Antibody Fv variants against a Eubacteriales helix-turn-helix protein

The target was a helix-turn-helix domain-containing protein from Eubacteriales, and the sequence used may represent a single domain of it. Its binding site combined helical surfaces with the neighbouring loops.

Target sequence: MSMTQEKMYMNVDDVCAVLGVSKAFAYKIIKGYNEELKERGFLVIPGKISTKFLAEKIYGMKVEE

Starting antibody Fv, heavy and light chains: VH: QVQLVQSGAEVKKPGASVKVSCKASGYTFTDYFIHWVRQAPGQGLEWMGYIDPDDGDTKYAQNFQDRVTMTRDTSISTAYMELSRLRSDDTAVYYCARNEAPKYGQGFYYWGQGTTVTVSS VL: DIVMSQSPSSLSASVGDRVTITCKSSQSLYFSDFKVNLLAWYQQKPGKSPKLLIYWASRRASGVPDRFSGSGSGTDFTLTISSLQPEDFATYYCQQSLNLHTFGQGTKLEIK

This is the structural model for those sequences.
């Protein structure tokens, strides 16, 4: 998969490609982070994760970098 | 205490096949890809491919596409790399490796100890 | 296919020296979604498995001394050892992870 395109949301295949994890684990990651976002009052898309939020968790960057 | 422990050294003749094992411990085996990397004597590292141990999906480097098969047995947390139609230039140390996500992205943080495969007539 | 080229192929240096090793990719390694470069550096000593030093071009893995630093973006990357120690004599590899994986050919760092 090419990783050169900018996306606002990542699906399970994108998460697998970026993190080198299985599809099952990628779904667990997406679900867990989306539960955190829902608790903070954000709208989430089932089966996808905000690219900016995932980058914050992985790289330690603030969402608005 | 993630560990990847590989099978022992192999000596093979040209035309044969070799199957190297990589037994994982210290984590949920199905959560991470297992990568295979080889290194011929005095040469650099060469990525061969990976397996997703959850569903068995694989991706192979183009050079190995026709000769490599990567499999796994989830009941014993073990990945396998089989290389067929061996040639003398397949003599190398074969490593399995795993990344550490989400922390280190796709960097290969954990490595097996390596398995020496010698192909000689 | 992304080609990775390292330079120099080898170098000799003394303890205490500052050394730099470069890595050039045939395509940009910038992943715009995360605003990072998908480039890693490894150290390998004879008879041993490689050790991850740097990921995303500039981040040190856990336990890596701070004398190791990575820099660069796009196609041009540098690993710097600010004050060479006896245990740093090894071969160093860069690796791209944007499209599957490719290692550079290696740079052997020898004691002078």
């Amino acid at each position: 998969m090419s990783m050169t395109q900018e996306k606002m949301y990542m699906n399970v295949d994108d998460v697998c490609a970026v993190l080198g994890v299985s599809k099952a684990f990628a779904y667990k990651i997406i679900k867990g982070y989306n539960e955190e976002l829902k608790e903070r009052g954000f709208l989430v898309i089932p089966g996808k994760i905000s690219t900016k939020f995932l980058a914050e968790k992985i790289y330690g960057m603030k969402v608005e970098e | 205490q993630v560990q990847l422990v590989q099978s022992g050294a192999e000596v093979k003749k040209p035309g044969a096949s070799v199957k190297v094992s990589c037994k994982a411990s210290g984590y949920t085996f199905t959560d991470y890809f297992i990568h295979w990397v080889r290194q011929a004597p005095g040469q650099g590292l060469e990525w061969m491919g990976y397996i997703d141990p959850d569903d068995g999906d694989t991706k192979y480097a183009q050079n190995f596409q026709d000769r490599v098969t990567m499999t796994r047995d989830t009941s014993i947390s073990t990945a396998y790399m089989e290389l067929s139609r061996l040639r003398s230039d397949d003599t190398a140390v074969y490593y399995c490796a795993r990344n550490e996500a989400p922390k280190y992205g796709q960097g290969f943080y954990y490595w097996g100890q390596g398995t020496t495969v010698t192909v000689s007539s | 296919d992304i080609v990775m080229s390292q330079s120099p192929s080898s170098l000799s240096a003394s303890v205490g020296d500052r050394v730099t090793i470069t890595c050039k990719s045939s395509q940009s390694l910038y992943f715009s979604d995360f605003k990072v470069n998908l480039l890693a550096w490894y150290q390998q000593k004879p008879g041993k498995s490689p050790k991850l030093l740097i990921y995303w071009a500039s981040r040190r893995a856990s336990g890596v001394p701070d004398r190791f630093s990575g820099s660069g973006s796009g196609t041009d990357f540098t690993l710097t050892i600010s004050s060479l120690q006896p245990e740093d004599f090894a071969t160093y590899y860069c690796q791209q992870s944007l499209n599957l994986h490719t290692f550079g050919q290696g740079t052997k760092l020898e004691i002078k």

Residues were numbered sequentially along each chain. The binding changes reflected each variant's predicted interface, so structures and outcomes alike were computed, not measured.

In the starting design, the heavy chain's complementarity-determining regions (CDRs) lay mainly along target A17 to F25, where a short loop, G20 to S22, joined two helical segments. The light chain covered a largely hydrophobic surface that included target M10, V18, L54, I58 and Y59. Each trial was made from the best design so far and compared with it.

Trial 1, heavy Q106→T + light L98→H, was predicted to bring no real change from the starting design. In CDR-H3, Q106 had hydrogen-bonded to the backbone of target A17 and rested against target V18 and L19. The shorter threonine kept only the L19 contact, while heavy D52 gained a hydrogen bond to the backbone of target K23. Light position 98, in CDR-L3, had no lasting contact as either residue. The bond to A17 seemed dispensable or replaceable, and the starting design was kept.

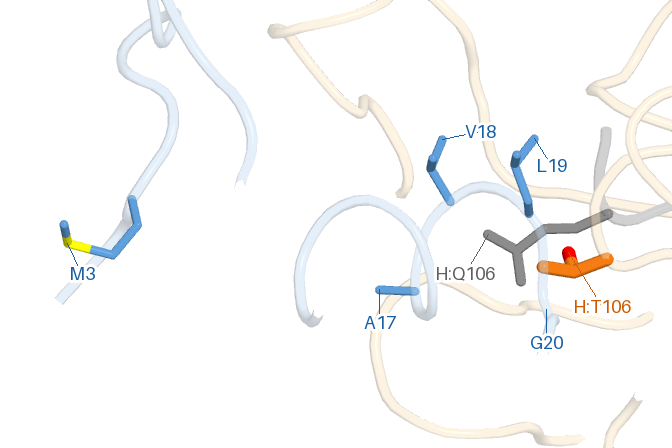
Heavy Q106→T near target A17, V18 and L19, with the old side chain in gray, the new one in orange and target residues in blue. Dashes in these pictures mark polar contacts in a single prediction; only those that persist from model to model count as bonds in the text.

With light D33→H + light R59→V in trial 2, predicted binding suffered. D33 in CDR-L1 had lain against target K7, and R59 in CDR-L2 had contacted target Y59 and hydrogen-bonded to its backbone. The variant could not be placed reliably on the target, so its contacts were unknown. Losing a negative charge near a lysine, or arginine's reach and hydrogen-bond donors, could each have mattered. Neither mutation was kept.

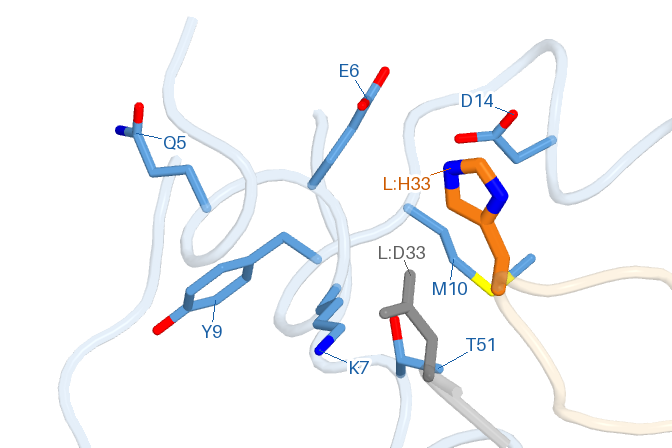
Light D33→H with nearby target residues, including E6, K7 and M10.

Trial 3, heavy D31→G + heavy N99→Y, was expected to leave the antibody far less able to bind. D31 in CDR-H1 had formed a backbone-to-backbone hydrogen bond with target S22 and touched target F25. N99 in CDR-H3 had bonded to the backbone of target L19 and sat against target G20. No dependable model of the complex emerged. Glycine may have loosened CDR-H1, or the rigid tyrosine ring may have crowded the target loop. The pair was dropped.

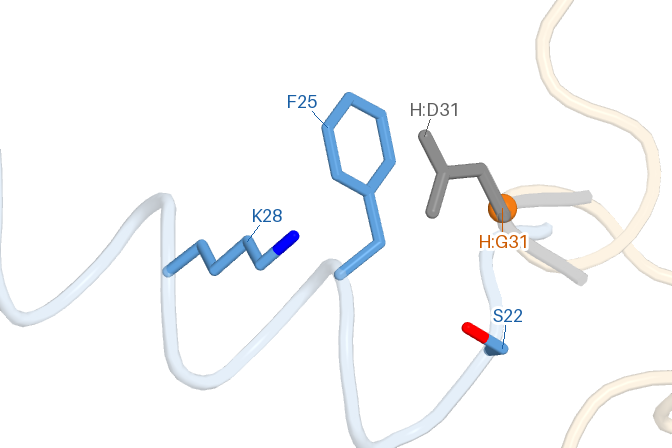
Heavy D31→G with target S22, F25 and K28.

Relative to the best design so far, heavy D55→K + light D33→E in trial 4 was modelled as binding about equally well. Reversing the charge in CDR-H2 removed the salt bridge from D55 to target K23, and the lysine found no regular partner. Light E33 only grazed target K7, M10 and T51, where aspartate had packed against K7. Heavy Q106 also lost contact with target V18, and light R59 lost its bond to target Y59. The salt bridge thus appeared inessential, and the design stayed unchanged.

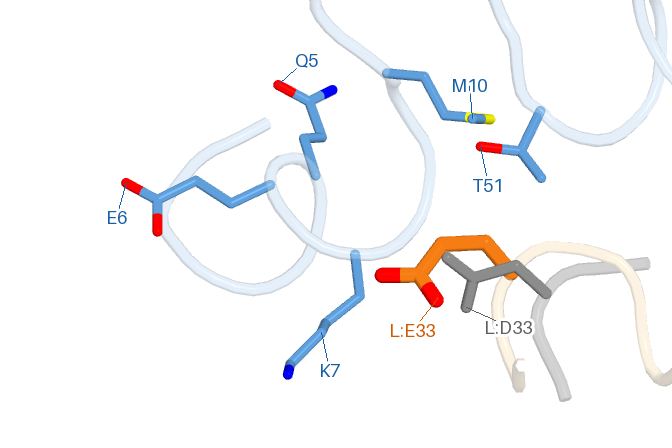
Light D33→E with target K7, M10 and T51.

Trial 5, heavy T30→R + light W56→Y, gave no appreciable change in predicted binding. Heavy position 30, in CDR-H1, kept its hydrogen bond to target S22, consistent with a bond made by the antibody backbone. In CDR-L2, W56 had spanned target I58 and Y59, whereas the smaller tyrosine reached only Y59. Neither mutation was carried forward.

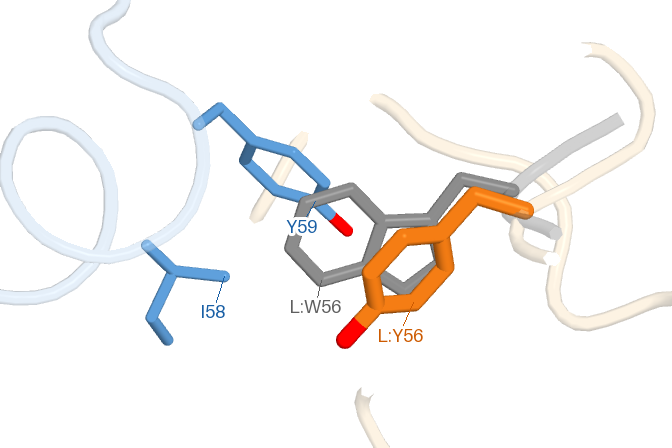
Light W56→Y with target I58 and Y59.

With light S58→R alone in trial 6, computed binding was essentially unaffected. Neither side chain at this CDR-L2 position engaged the target consistently, which probably explained its tolerance of added size and charge. Elsewhere, heavy D52 gained a bond to the backbone of target K23, and light R59 lost its bond to target Y59. Serine was retained.

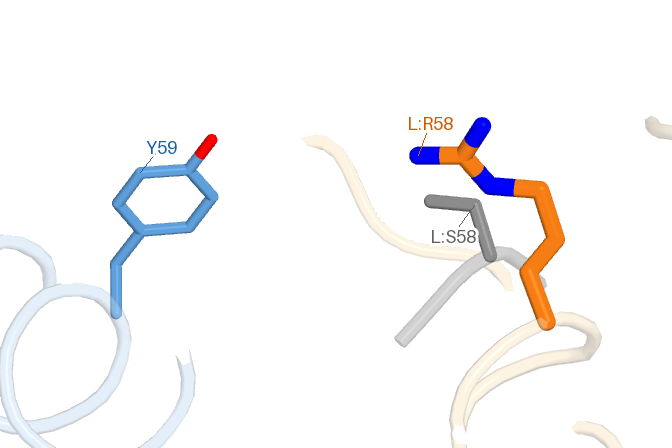
Light S58→R with target Y59.

Trial 7, heavy D31→R + heavy Y32→L, was predicted to leave the antibody less able to bind. Both original CDR-H1 residues had contacted target F25, with D31 also bonding to target S22 and Y32 touching target V21. The new complex was too uncertain for contacts to be assigned. Arginine may have been repelled by nearby target K28, although its effect could not be separated from the loss of the aromatic ring. The variant was set aside.

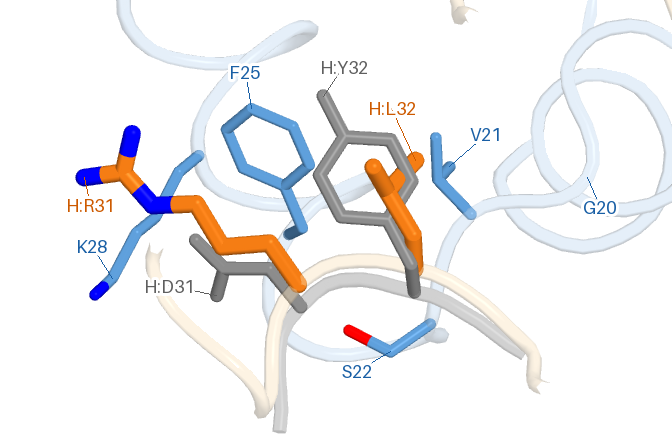
Heavy D31→R + heavy Y32→L with target V21, S22, F25 and K28.

Compared with the best design so far, heavy Y32→I + light H101→Y in trial 8 was expected to bind about the same. Isoleucine gave up the tyrosine's packing against target V21 and F25 and merely brushed the target G20 to S22 loop. Light position 101, in CDR-L3, made no persistent contact before or after. Light F34 and W56 exchanged target I58 for target Y59 and M61, respectively. Heavy A101 lost target L19, while heavy D52 gained the bond to target K23. These shifts may have balanced out, and the starting design remained in place.

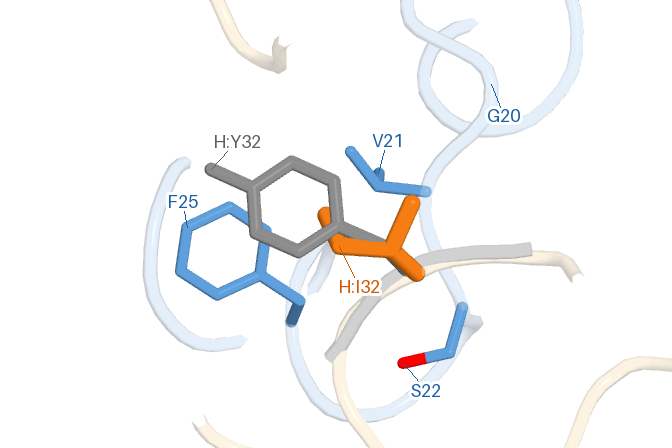
Heavy Y32→I with target G20, V21, S22 and F25.

Trial 9, heavy D31→Y + heavy F33→W, was a predicted improvement on the best design so far. Y31 preserved the backbone bond to target S22 and extended its packing from target F25 to A24 and K28 on the same helix. Heavy F33 had covered target G20, V21 and S22. Tryptophan instead covered target C16, G20 and V21 and hydrogen-bonded to the V21 backbone. Larger aromatic side chains plausibly suited this surface, and tryptophan offered a ring NH donor that phenylalanine lacked. Neither CDR-H1 mutation was tested alone, and both were carried forward.

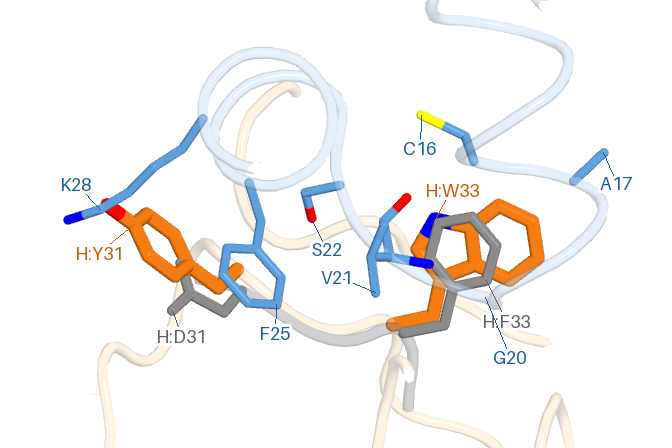
Heavy D31→Y + heavy F33→W with target C16, G20, V21, S22, F25 and K28.

With heavy Y31→R + light D33→P in trial 10, modelled binding weakened. Heavy Y31 had engaged target S22, A24, F25 and K28, and light D33 by then rested on target M10. The variant had no trustworthy bound arrangement. As in trial 7, arginine near target K28 may have been unfavourable, but proline could also have distorted CDR-L1. The trial 9 design was kept.

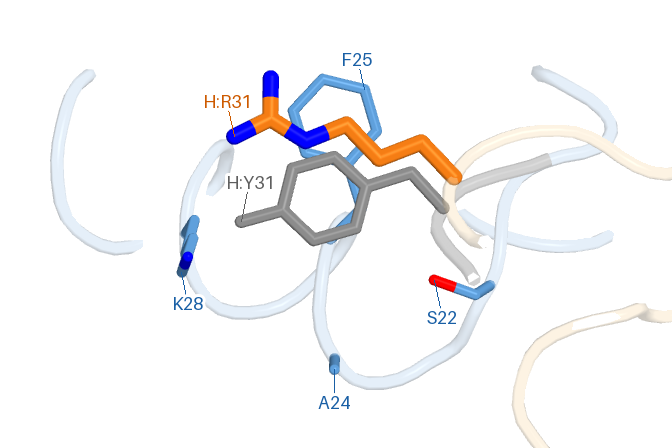
Heavy Y31→R with target S22, A24, F25 and K28.

Trial 11, heavy P102→F, was expected to leave the antibody better able to bind. The CDR-H3 proline had touched target L19 and I58, whereas phenylalanine reached target L19, I29 and M61. The larger ring probably filled this hydrophobic patch more completely. Heavy Y31 also traded its contact with target A24 for a hydrogen bond to target K28, and heavy W33 reached target A17, while heavy Q106 lost its links to target A17 and L19. This single mutation accounted for the gain and was carried forward.

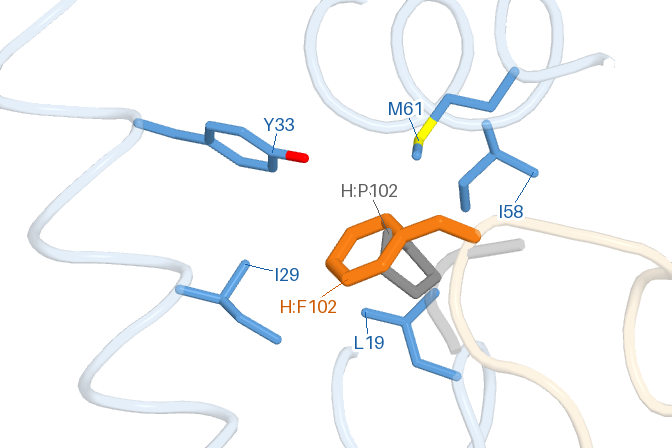
Heavy P102→F with target L19, I29, Y33, I58 and M61.

Relative to that design, heavy D52→K + heavy N99→T in trial 12 was predicted to bind far worse. D52 in CDR-H2 had contacted target S22 and bonded to the backbone of target K23. Lysine did neither, although heavy D54 picked up a contact with S22. T99 kept the bond to the backbone of target L19 but lost contact with target G20. Aspartate generally suits the exposed backbone NH groups at the start of a helix, making the charge reversal a plausible but unisolated cause. Both mutations were discarded.

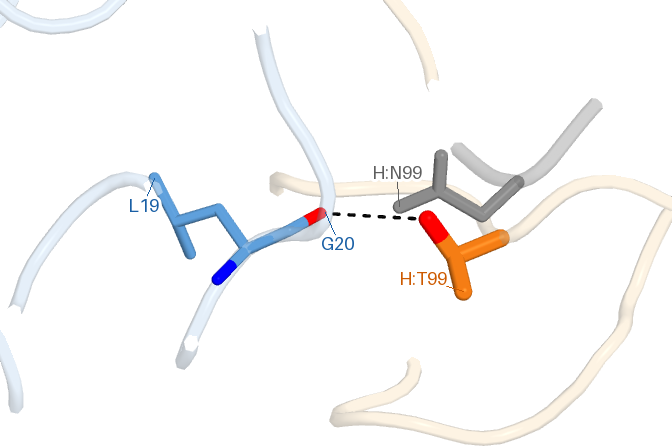
Heavy N99→T with target L19 and G20.

Trial 13, heavy F102→A + light K35→M, was a large computed regression from the best design so far. Alanine lost the packing against target L19, I29 and M61 and only skimmed target M61 and V63. In CDR-L1, methionine removed a salt bridge between K35 and target E6. Heavy W33 and D52 also lost hydrogen bonds, though heavy N99 gained one. The result agreed with a need for bulk at heavy 102, but the lost salt bridge may have contributed. The trial 11 design stood.

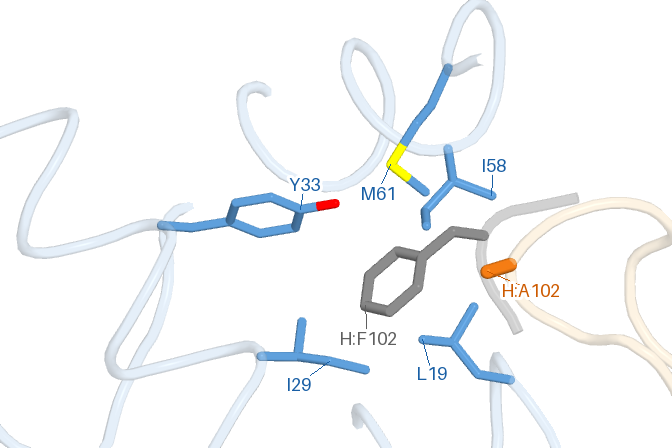
Heavy F102→A with target L19, I29 and M61.

With light F34→Y in trial 14, predicted binding declined. Both rings at this CDR-L1 position sat among target M10, V18, T51, L54, A55 and I58. The variant added a hydrogen bond from its backbone to target Y59, while heavy W33 lost contact with target A17. These contacts did not clearly explain the decline, though burying a hydroxyl in a mostly nonpolar pocket may have been costly. Phenylalanine was retained.

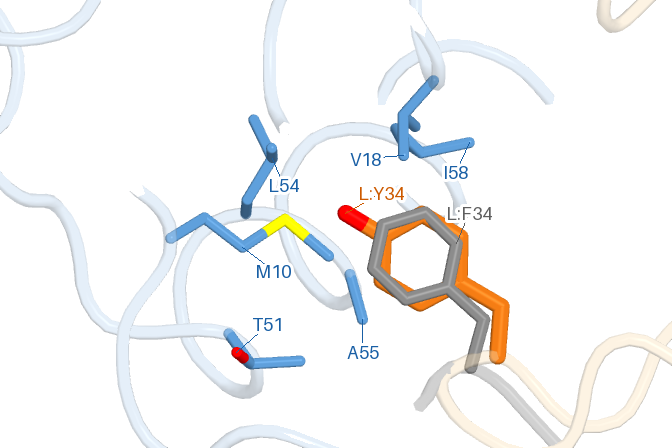
Light F34→Y with target M10, V18, T51, L54, A55 and I58.

Trial 15, heavy N99→M + light H101→Y, was modelled as leaving the antibody better able to bind. Methionine gave up the asparagine's bond to target L19 and its packing on target G20, making only glancing contact with target V18, L19 and G20. Light Y101 just reached target A17, where histidine had made no stable contact, and light W56 lost target I58. The contacts offered no clear reason for the gain. Light H101→Y had also appeared in trial 8, but with a different partner and background, so neither mutation could be credited alone. Both were carried forward.

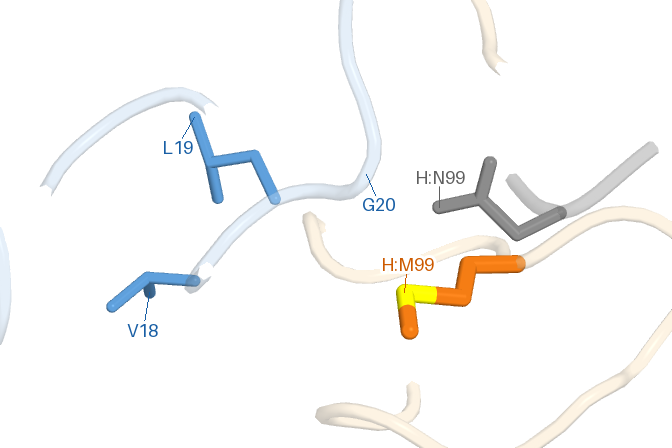
Heavy N99→M with target V18, L19 and G20.

Compared with the best design so far, heavy Y31→D + heavy A101→L in trial 16 was expected to bind worse. Aspartate kept the backbone bond to target S22 and the contact with target F25 but lost the hydrogen bond to target K28. In CDR-H3, leucine added target F25 to the alanine's contact with target L19, and heavy F102 reached target Y33. The extra packing may have failed to offset the missing tyrosine, or leucine may have crowded the site. Neither mutation was kept.

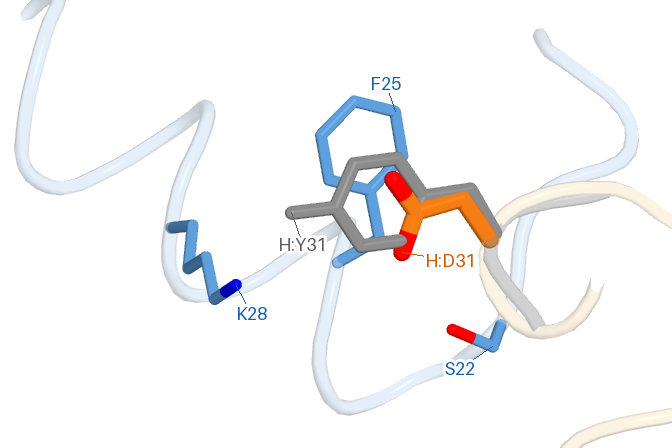
Heavy Y31→D with target S22, F25 and K28.

The best design overall came from trial 15 and was predicted to bind far better than the start, with a confidently modelled interface. It carried heavy D31→Y + heavy F33→W + heavy N99→M + heavy P102→F + light H101→Y.

Final design: VH: QVQLVQSGAEVKKPGASVKVSCKASGYTFTYYWIHWVRQAPGQGLEWMGYIDPDDGDTKYAQNFQDRVTMTRDTSISTAYMELSRLRSDDTAVYYCARMEAFKYGQGFYYWGQGTTVTVSS VL: DIVMSQSPSSLSASVGDRVTITCKSSQSLYFSDFKVNLLAWYQQKPGKSPKLLIYWASRRASGVPDRFSGSGSGTDFTLTISSLQPEDFATYYCQQSLNLYTFGQGTKLEIK

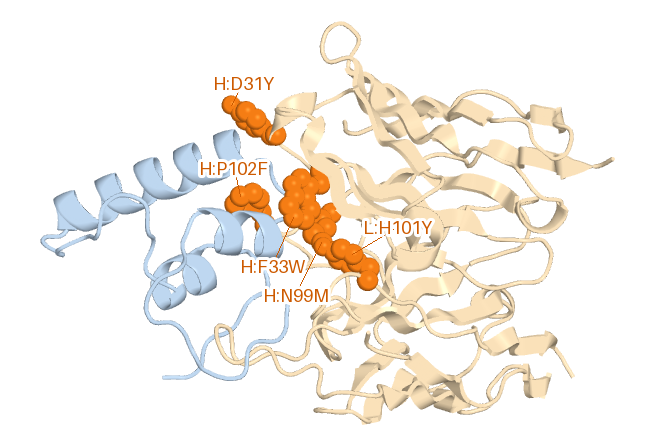
The whole final complex, with the target in pale blue, the antibody in pale orange and the side chains that differ from the start as orange spheres.

Taken together, the predictions favoured aromatic side chains on three parts of this target. Phenylalanine at heavy 102 suited the hydrophobic patch at target L19 and I29, and phenylalanine at light 34 suited the pocket around target M10, V18, L54 and I58, each supported by a single-mutation trial. Tyrosine at heavy 31 and tryptophan at heavy 33, supported as a pair, combined packing with hydrogen bonds along the target G20 to S22 loop and its flanking helices. Less directly, the predictions favoured keeping aspartate at heavy 52 beside target S22, and pairing methionine at heavy 99 with tyrosine at light 101. Heavy 30, 55 and 106 and light 56, 58 and 98 tolerated the substitutions tried. The predictions disfavoured a ring hydroxyl at light 34 and, on the evidence of paired mutations only, arginine or glycine at heavy 31, lysine at heavy 52, tyrosine or threonine at heavy 99, and alanine at heavy 102.